The surface this nanobody covers is a stretch of strands and loops on a 2Fe-2S ferredoxin-type domain-containing protein from Chlamydiota, where hydrophobic side chains lie among charged ones. All structures and outcomes here are computed rather than measured, so the effects on binding may be mistaken.

Target sequence: MVKIKFHQAQKELNVSSGSEFLDIPGLPIQFGCKHGTCGTCSIRILCGMENLTKISPREGQTLKQKDLDPTHRLACQCAINGPVEIF

Starting nanobody: QVQLVESGGGLVQAGGSLRLSCAASGATDDIVLFTWFRQAPGKEREFVAAVVTSNGKTTYLPSVKGRFTISRDNAKNTVYLQMSSLKPEDTAVYYCGGVSGYDYDTGSSKTYWGQGTQVTVSS

Residues are numbered sequentially along each chain, not by an antibody scheme. Each round mutates the incumbent, the best binder so far, and is judged against it.

Problem: In the binder's CDR2 loop, V52 rests against target D69, and T59 against target F87. What do V52Y and T59Q do together?

Solution: The design ranks lower and is set aside. It cannot be placed reliably on the target, so there are no contacts to interpret, and neither mutation can be singled out.

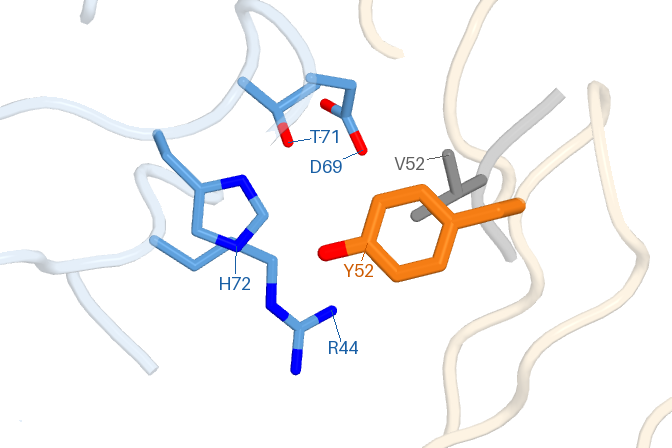
V52Y near target R44, D69, T71 and H72, with the old side chain gray, the new one orange and target residues blue. These views use one predicted model apiece and draw its polar contacts as dashes; the text counts only contacts that most of the models share.

Problem: Binder L33 in CDR1 touches target L46 and T71, while Y104 in CDR3 touches target I55 and G60. How does L33S with Y104F fare?

Solution: Predicted binding is about the same, and the incumbent stays. Serine only grazes target T71, phenylalanine keeps the tyrosine's partners and adds target P57, and binder T59 gains a hydrogen bond to target R44. Losses and gains may cancel.

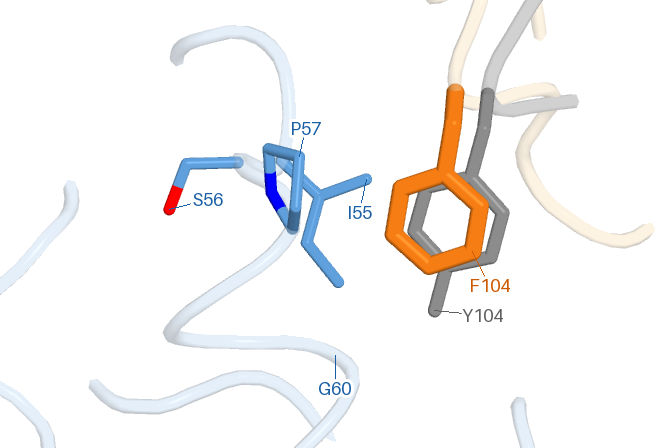
Y104F with target I55, S56, P57 and G60.

Problem: Binder V32 in CDR1 lies against target P70 and T71. What happens with V32A?

Solution: The ranking hardly moves, and valine is retained. Alanine only brushes those residues, which suggests that the valine's contacts contribute little.

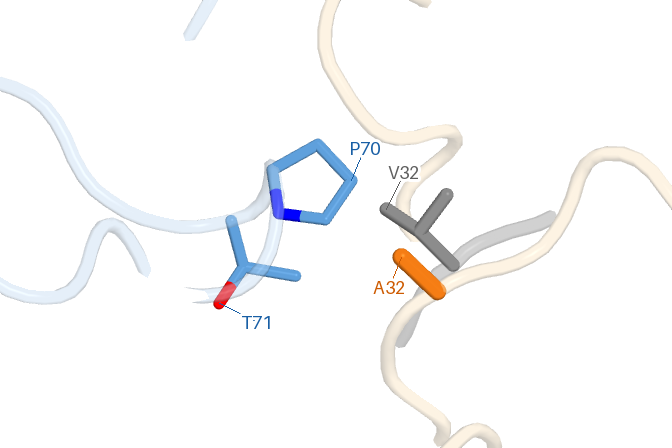
V32A beside target P70 and T71.

Problem: What does L33A do to the binder, given that this leucine meets target L46 and T71?

Solution: It is expected to hurt and is dropped. No dependable binding arrangement emerges. Lost hydrophobic bulk is an incomplete explanation, since the similarly small serine was tolerated alongside Y104F.

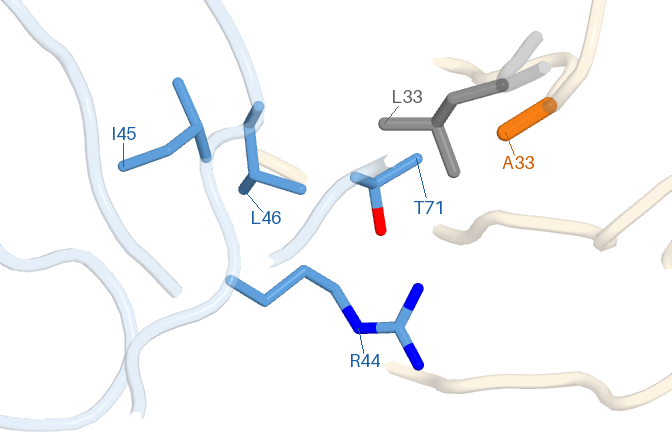
L33A near target R44, I45, L46 and T71.

Problem: Binder Y104 lays its ring against target I55 and G60. What follows from Y104V?

Solution: The design ranks about level with the incumbent, which stays. Valine makes only glancing contact with target I55, so a large aromatic ring seems dispensable here.

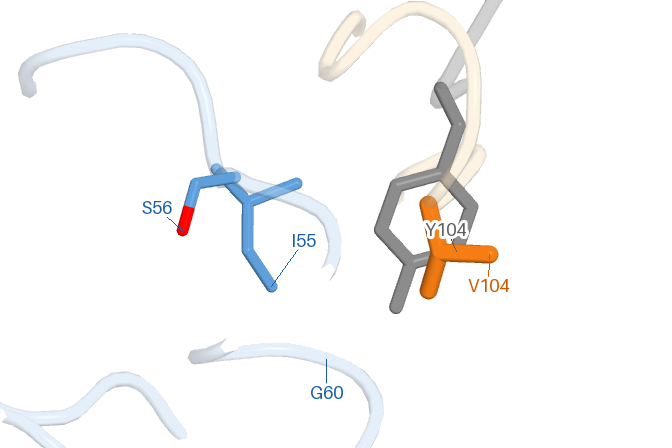
Y104V with target I55, S56 and G60.

Problem: In the binder's CDR3, G107 skims target K54 and S109 touches target M49. What comes of G107E with S109N?

Solution: Predicted binding is essentially unchanged, and neither is kept. The glutamate finds no lasting partner, despite the nearby positive charge of target K54. Asparagine touches target M49 and E50, while binder Y104 loses target G60.

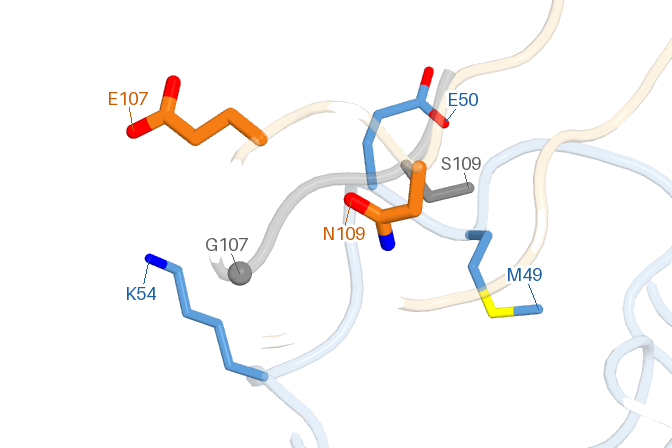
S109N and G107E near target M49, E50 and K54.

Problem: Binder V32 touches target P70 and T71. T111 in CDR3 touches target C47 and hydrogen-bonds to target E50 and the backbone of target G48. What do V32H and T111P do?

Solution: The modelled interface improves, and the double mutant becomes the incumbent. Histidine reaches target D69 as well as P70 and T71. Proline keeps target C47 but has no hydroxyl for the hydrogen bonds. The binder shifts, with its L33 trading target L46 and T71 for R44 and F87, its F37 gaining target H7, and its F47 leaving target L46. The new seating may outweigh the lost bonds, but neither mutation can be credited alone.

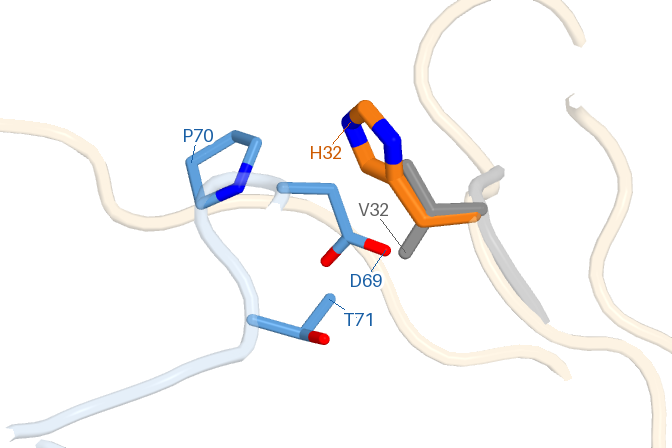
V32H with target D69, P70 and T71, the old binder laid onto the new pose.

Problem: Binder G107 now lightly brushes target M49 and E50. How does G107L compare?

Solution: It ranks lower, so glycine stays. Leucine reaches target K54, but binder Y102 loses its hydrogen bond to the target I55 backbone and its contact with target P70. Binder S108 also loses a hydrogen bond to target E50. The new contact probably costs the loop better ones.

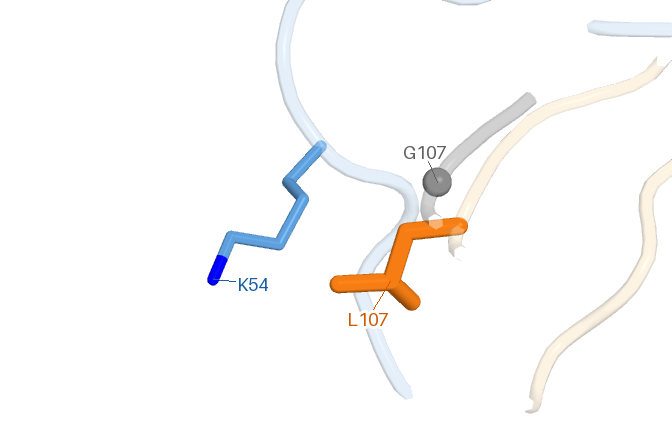
G107L beside target K54.

Problem: Binder P111 sits against target C47. What is the effect of P111V?

Solution: Predicted binding is stronger, and V111 is carried forward. Valine touches both target L46 and C47, plausibly because a compact, branched hydrophobic side chain fits this strand. Nearby contacts rearrange, with target F87 passing from binder A50 and T59 to binder F37 and V99.

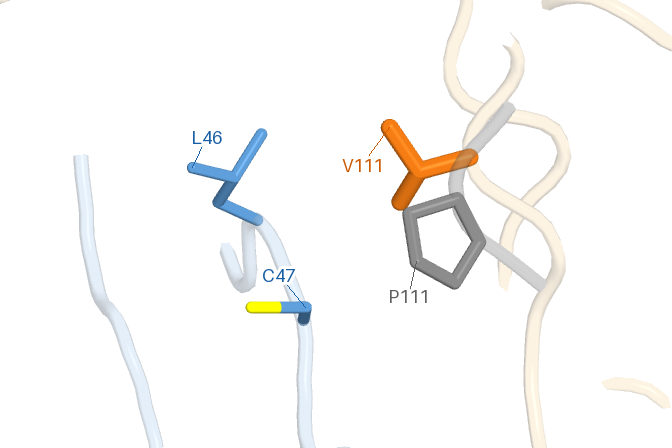
P111V with target L46 and C47.

Problem: Binder S109 touches target M49. What does S109F bring?

Solution: The modelled interface deteriorates, and serine remains. The ring contacts target I45 and M49, but the binder moves, and its framework residue F37 loses target H7, L46 and F87. Despite some gains elsewhere, making room for the ring seems to disturb the framework's fit.

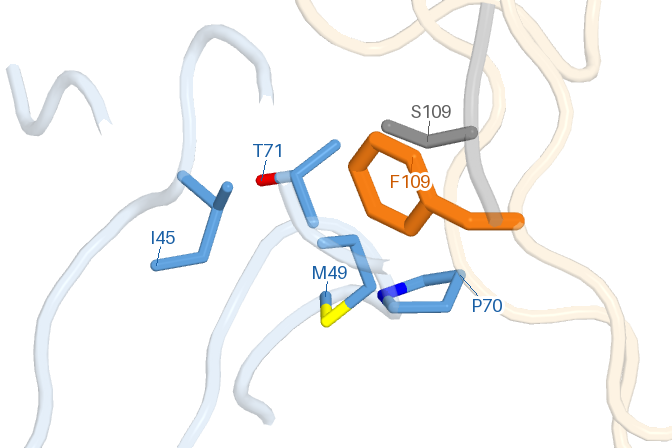
S109F near target I45, M49, P70 and T71.

Problem: Binder S100 in CDR3 just grazes target P70 and T71. How does S100D fare?

Solution: The mutation is expected to hurt and is not kept. Aspartate only skims target T71, while binder V99 loses target F87 and binder T59 gains target Q8. An unpartnered charge may be costly, though the contacts offer no clear explanation.

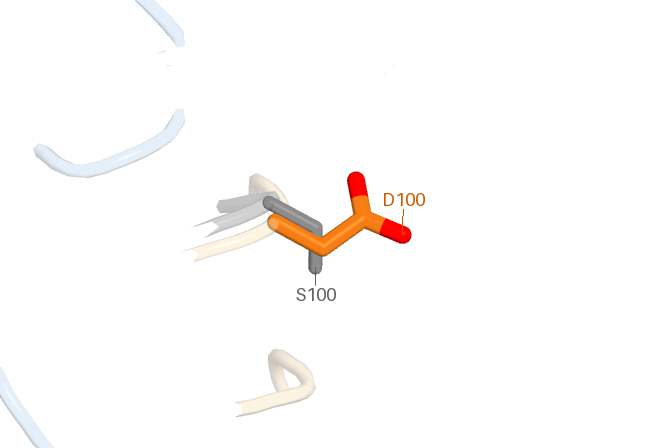
S100D, with no target residue close enough to be drawn.

Problem: Binder V111 lies against target L46 and C47. What happens with V111F?

Solution: The design ranks far lower, and valine stays. Phenylalanine keeps only target C47, the binder shifts, and its F37 again loses target H7, L46 and F87. The ring is probably too large for a site that accommodates threonine, proline and valine.

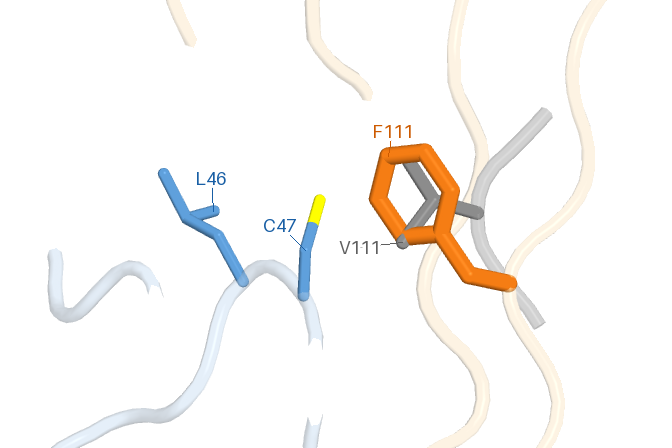
V111F with target L46 and C47.

Problem: Binder G101 in CDR3 makes faint contact with target P70 and T71. What does G101A do?

Solution: Predicted binding is much weaker, so glycine is retained. Alanine presses against target P70, while binder H32, F37 and F47 lose target D69, F87 and Q8 respectively. There may be no room for a methyl group, or the loop may need a backbone shape that glycine adopts more easily.

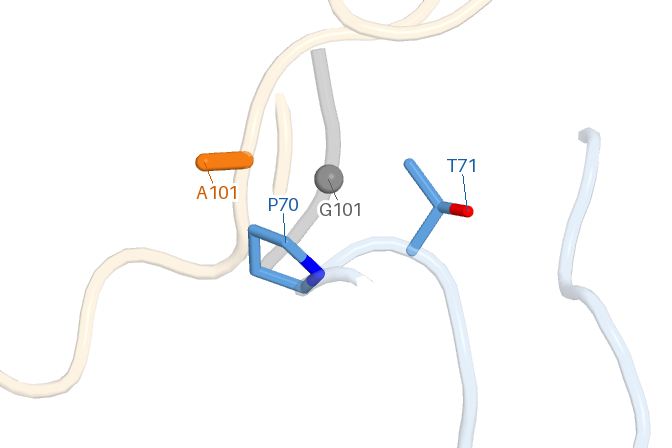
G101A beside target P70 and T71.

Problem: In CDR3, binder Y102 touches target M49 and I55, hydrogen-bonds to the I55 backbone, and shares a backbone-to-backbone hydrogen bond with target P70. Binder S108 touches target E50. What do Y102F and S108L do together?

Solution: The modelled interface deteriorates sharply, and both are discarded. Phenylalanine keeps the ring contacts and the bond to target P70 but lacks the hydroxyl to bond with target I55. Leucine has no stable partner, and binder F37 and V99 lose target F87. Either mutation, or both, could be responsible.

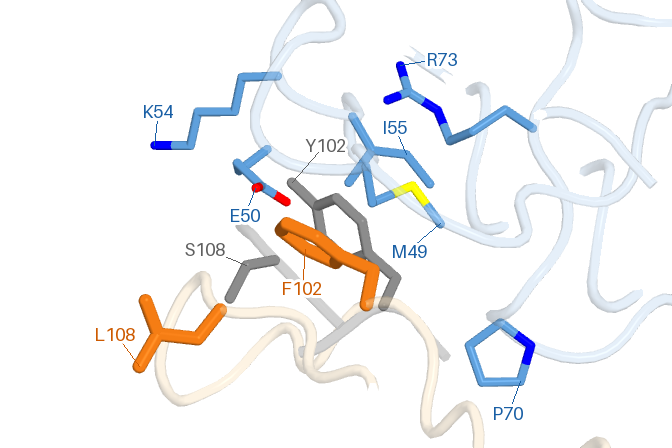
Y102F and S108L among target M49, E50, K54, I55, P70 and R73.

Problem: Binder T59 now only brushes target Q8. How does T59L compare?

Solution: It ranks higher and becomes the incumbent. Leucine meets target R44 and F87, and its longer nonpolar side chain likely suits the arginine's hydrocarbon stem and the aromatic ring. Binder L33 and F37 give up target F87, but the framework gains polar links. Binder E44 forms a salt bridge with target K3, and binder R45 and F47 make backbone hydrogen bonds to target K5 and H7 respectively.

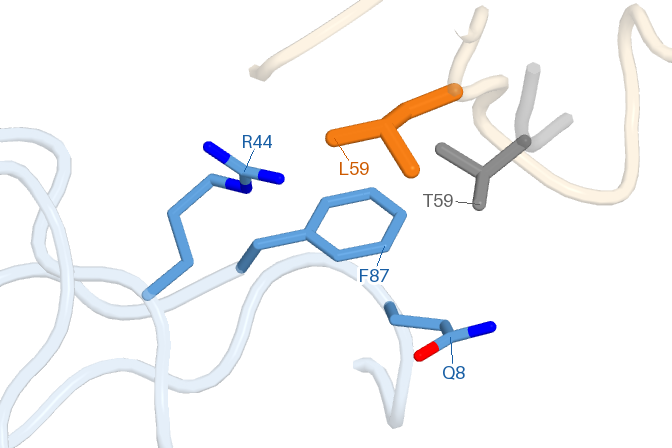
T59L with target Q8, R44 and F87.

Problem: Binder Y104 rests on target I55. What is the effect of Y104N?

Solution: Predicted binding is weaker, and tyrosine stays. Asparagine leaves target I55 and only skims target K64. Binder Y102 gains target L63 and P70 but loses its hydrogen bond to target I55, and binder S108 loses target E50. Since phenylalanine and valine were tolerated in earlier designs, nonpolar character may matter more here than size.

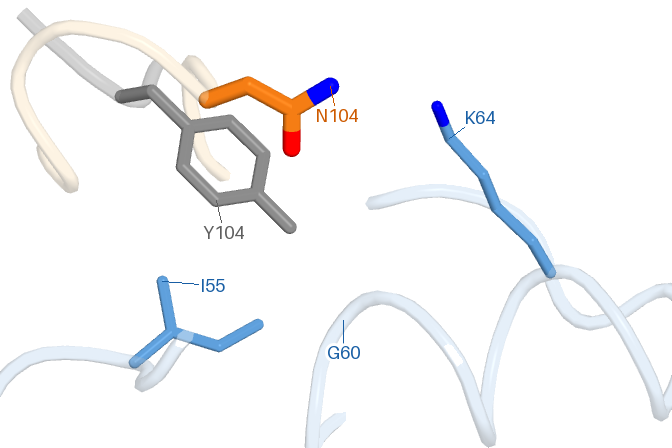
Y104N near target I55, G60 and K64.

Problem: Binder S108 touches target E50. What comes of S108K?

Solution: The design ranks lower and is dropped. Lysine still touches target E50 but forms no salt bridge, despite their opposite charges. Binder Y102 again exchanges its hydrogen bond to target I55 for contact with target L63 and P70. As perhaps with leucine, a longer side chain here may unsettle the loop.

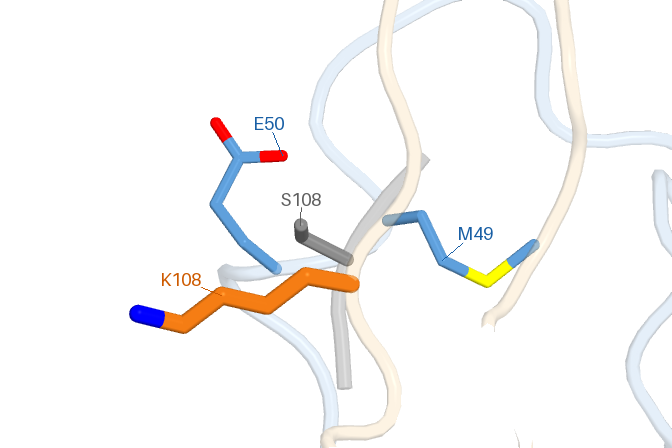
S108K beside target M49 and E50.

Problem: Binder Y102 touches target M49 and I55 and hydrogen-bonds to the backbones of target I55 and P70. What does Y102F do alone?

Solution: It is expected to hurt, so tyrosine remains. Phenylalanine touches target M49, I55, L63 and P70 and keeps the backbone bond to P70, but the hydrogen bond to I55 is gone. Only the hydroxyl has been removed, which suggests that its bond is worth more than the added nonpolar contact.

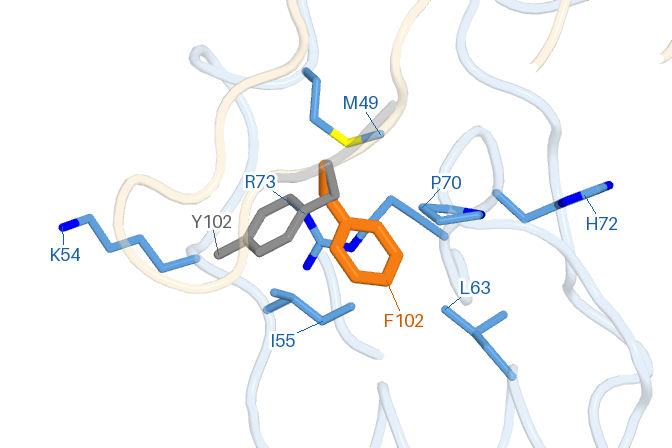
Y102F among target M49, K54, I55, L63, P70, H72 and R73.

The best design overall carries V32H, T59L and T111V, the last reached by way of proline. It ranks far higher than the start, and its interface is predicted with confidence.

Final nanobody: QVQLVESGGGLVQAGGSLRLSCAASGATDDIHLFTWFRQAPGKEREFVAAVVTSNGKTLYLPSVKGRFTISRDNAKNTVYLQMSSLKPEDTAVYYCGGVSGYDYDTGSSKVYWGQGTQVTVSS

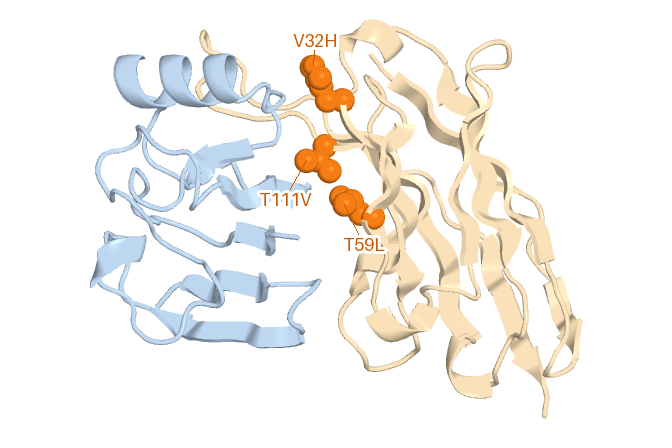
The whole final complex, with the target pale blue, the binder pale orange and the side chains that differ from the start as orange spheres.

The predictions favor a binder with moderately sized hydrophobic side chains against the target's strands, namely valine at 111 on target C47 and leucine at 59 on target R44 and F87. They also favor tyrosine at 102, its ring on target M49 and I55 and its hydroxyl bonded to the I55 backbone, with a largely nonpolar neighbor at 104. Histidine at 32 fits beside target D69 and P70, though its separate contribution is unknown.

The binder's framework supplies much of the remaining interface, although it was never mutated. Its aromatic F37 and F47 cover target L46, with F47 also reaching target H7 and F87. Its E44 pairs with target K3 and K5, and its R45 with target E85.

In the binder's CDR3, the predictions favor glycine at 101 and small residues at 100, 107, 108 and 109. They argue against aromatic rings at 109 and 111, leucine at 107, aspartate at 100, lysine at 108, and any mutation that gains local contact at the cost of the binder's Y102 hydrogen bond or the seating of its framework.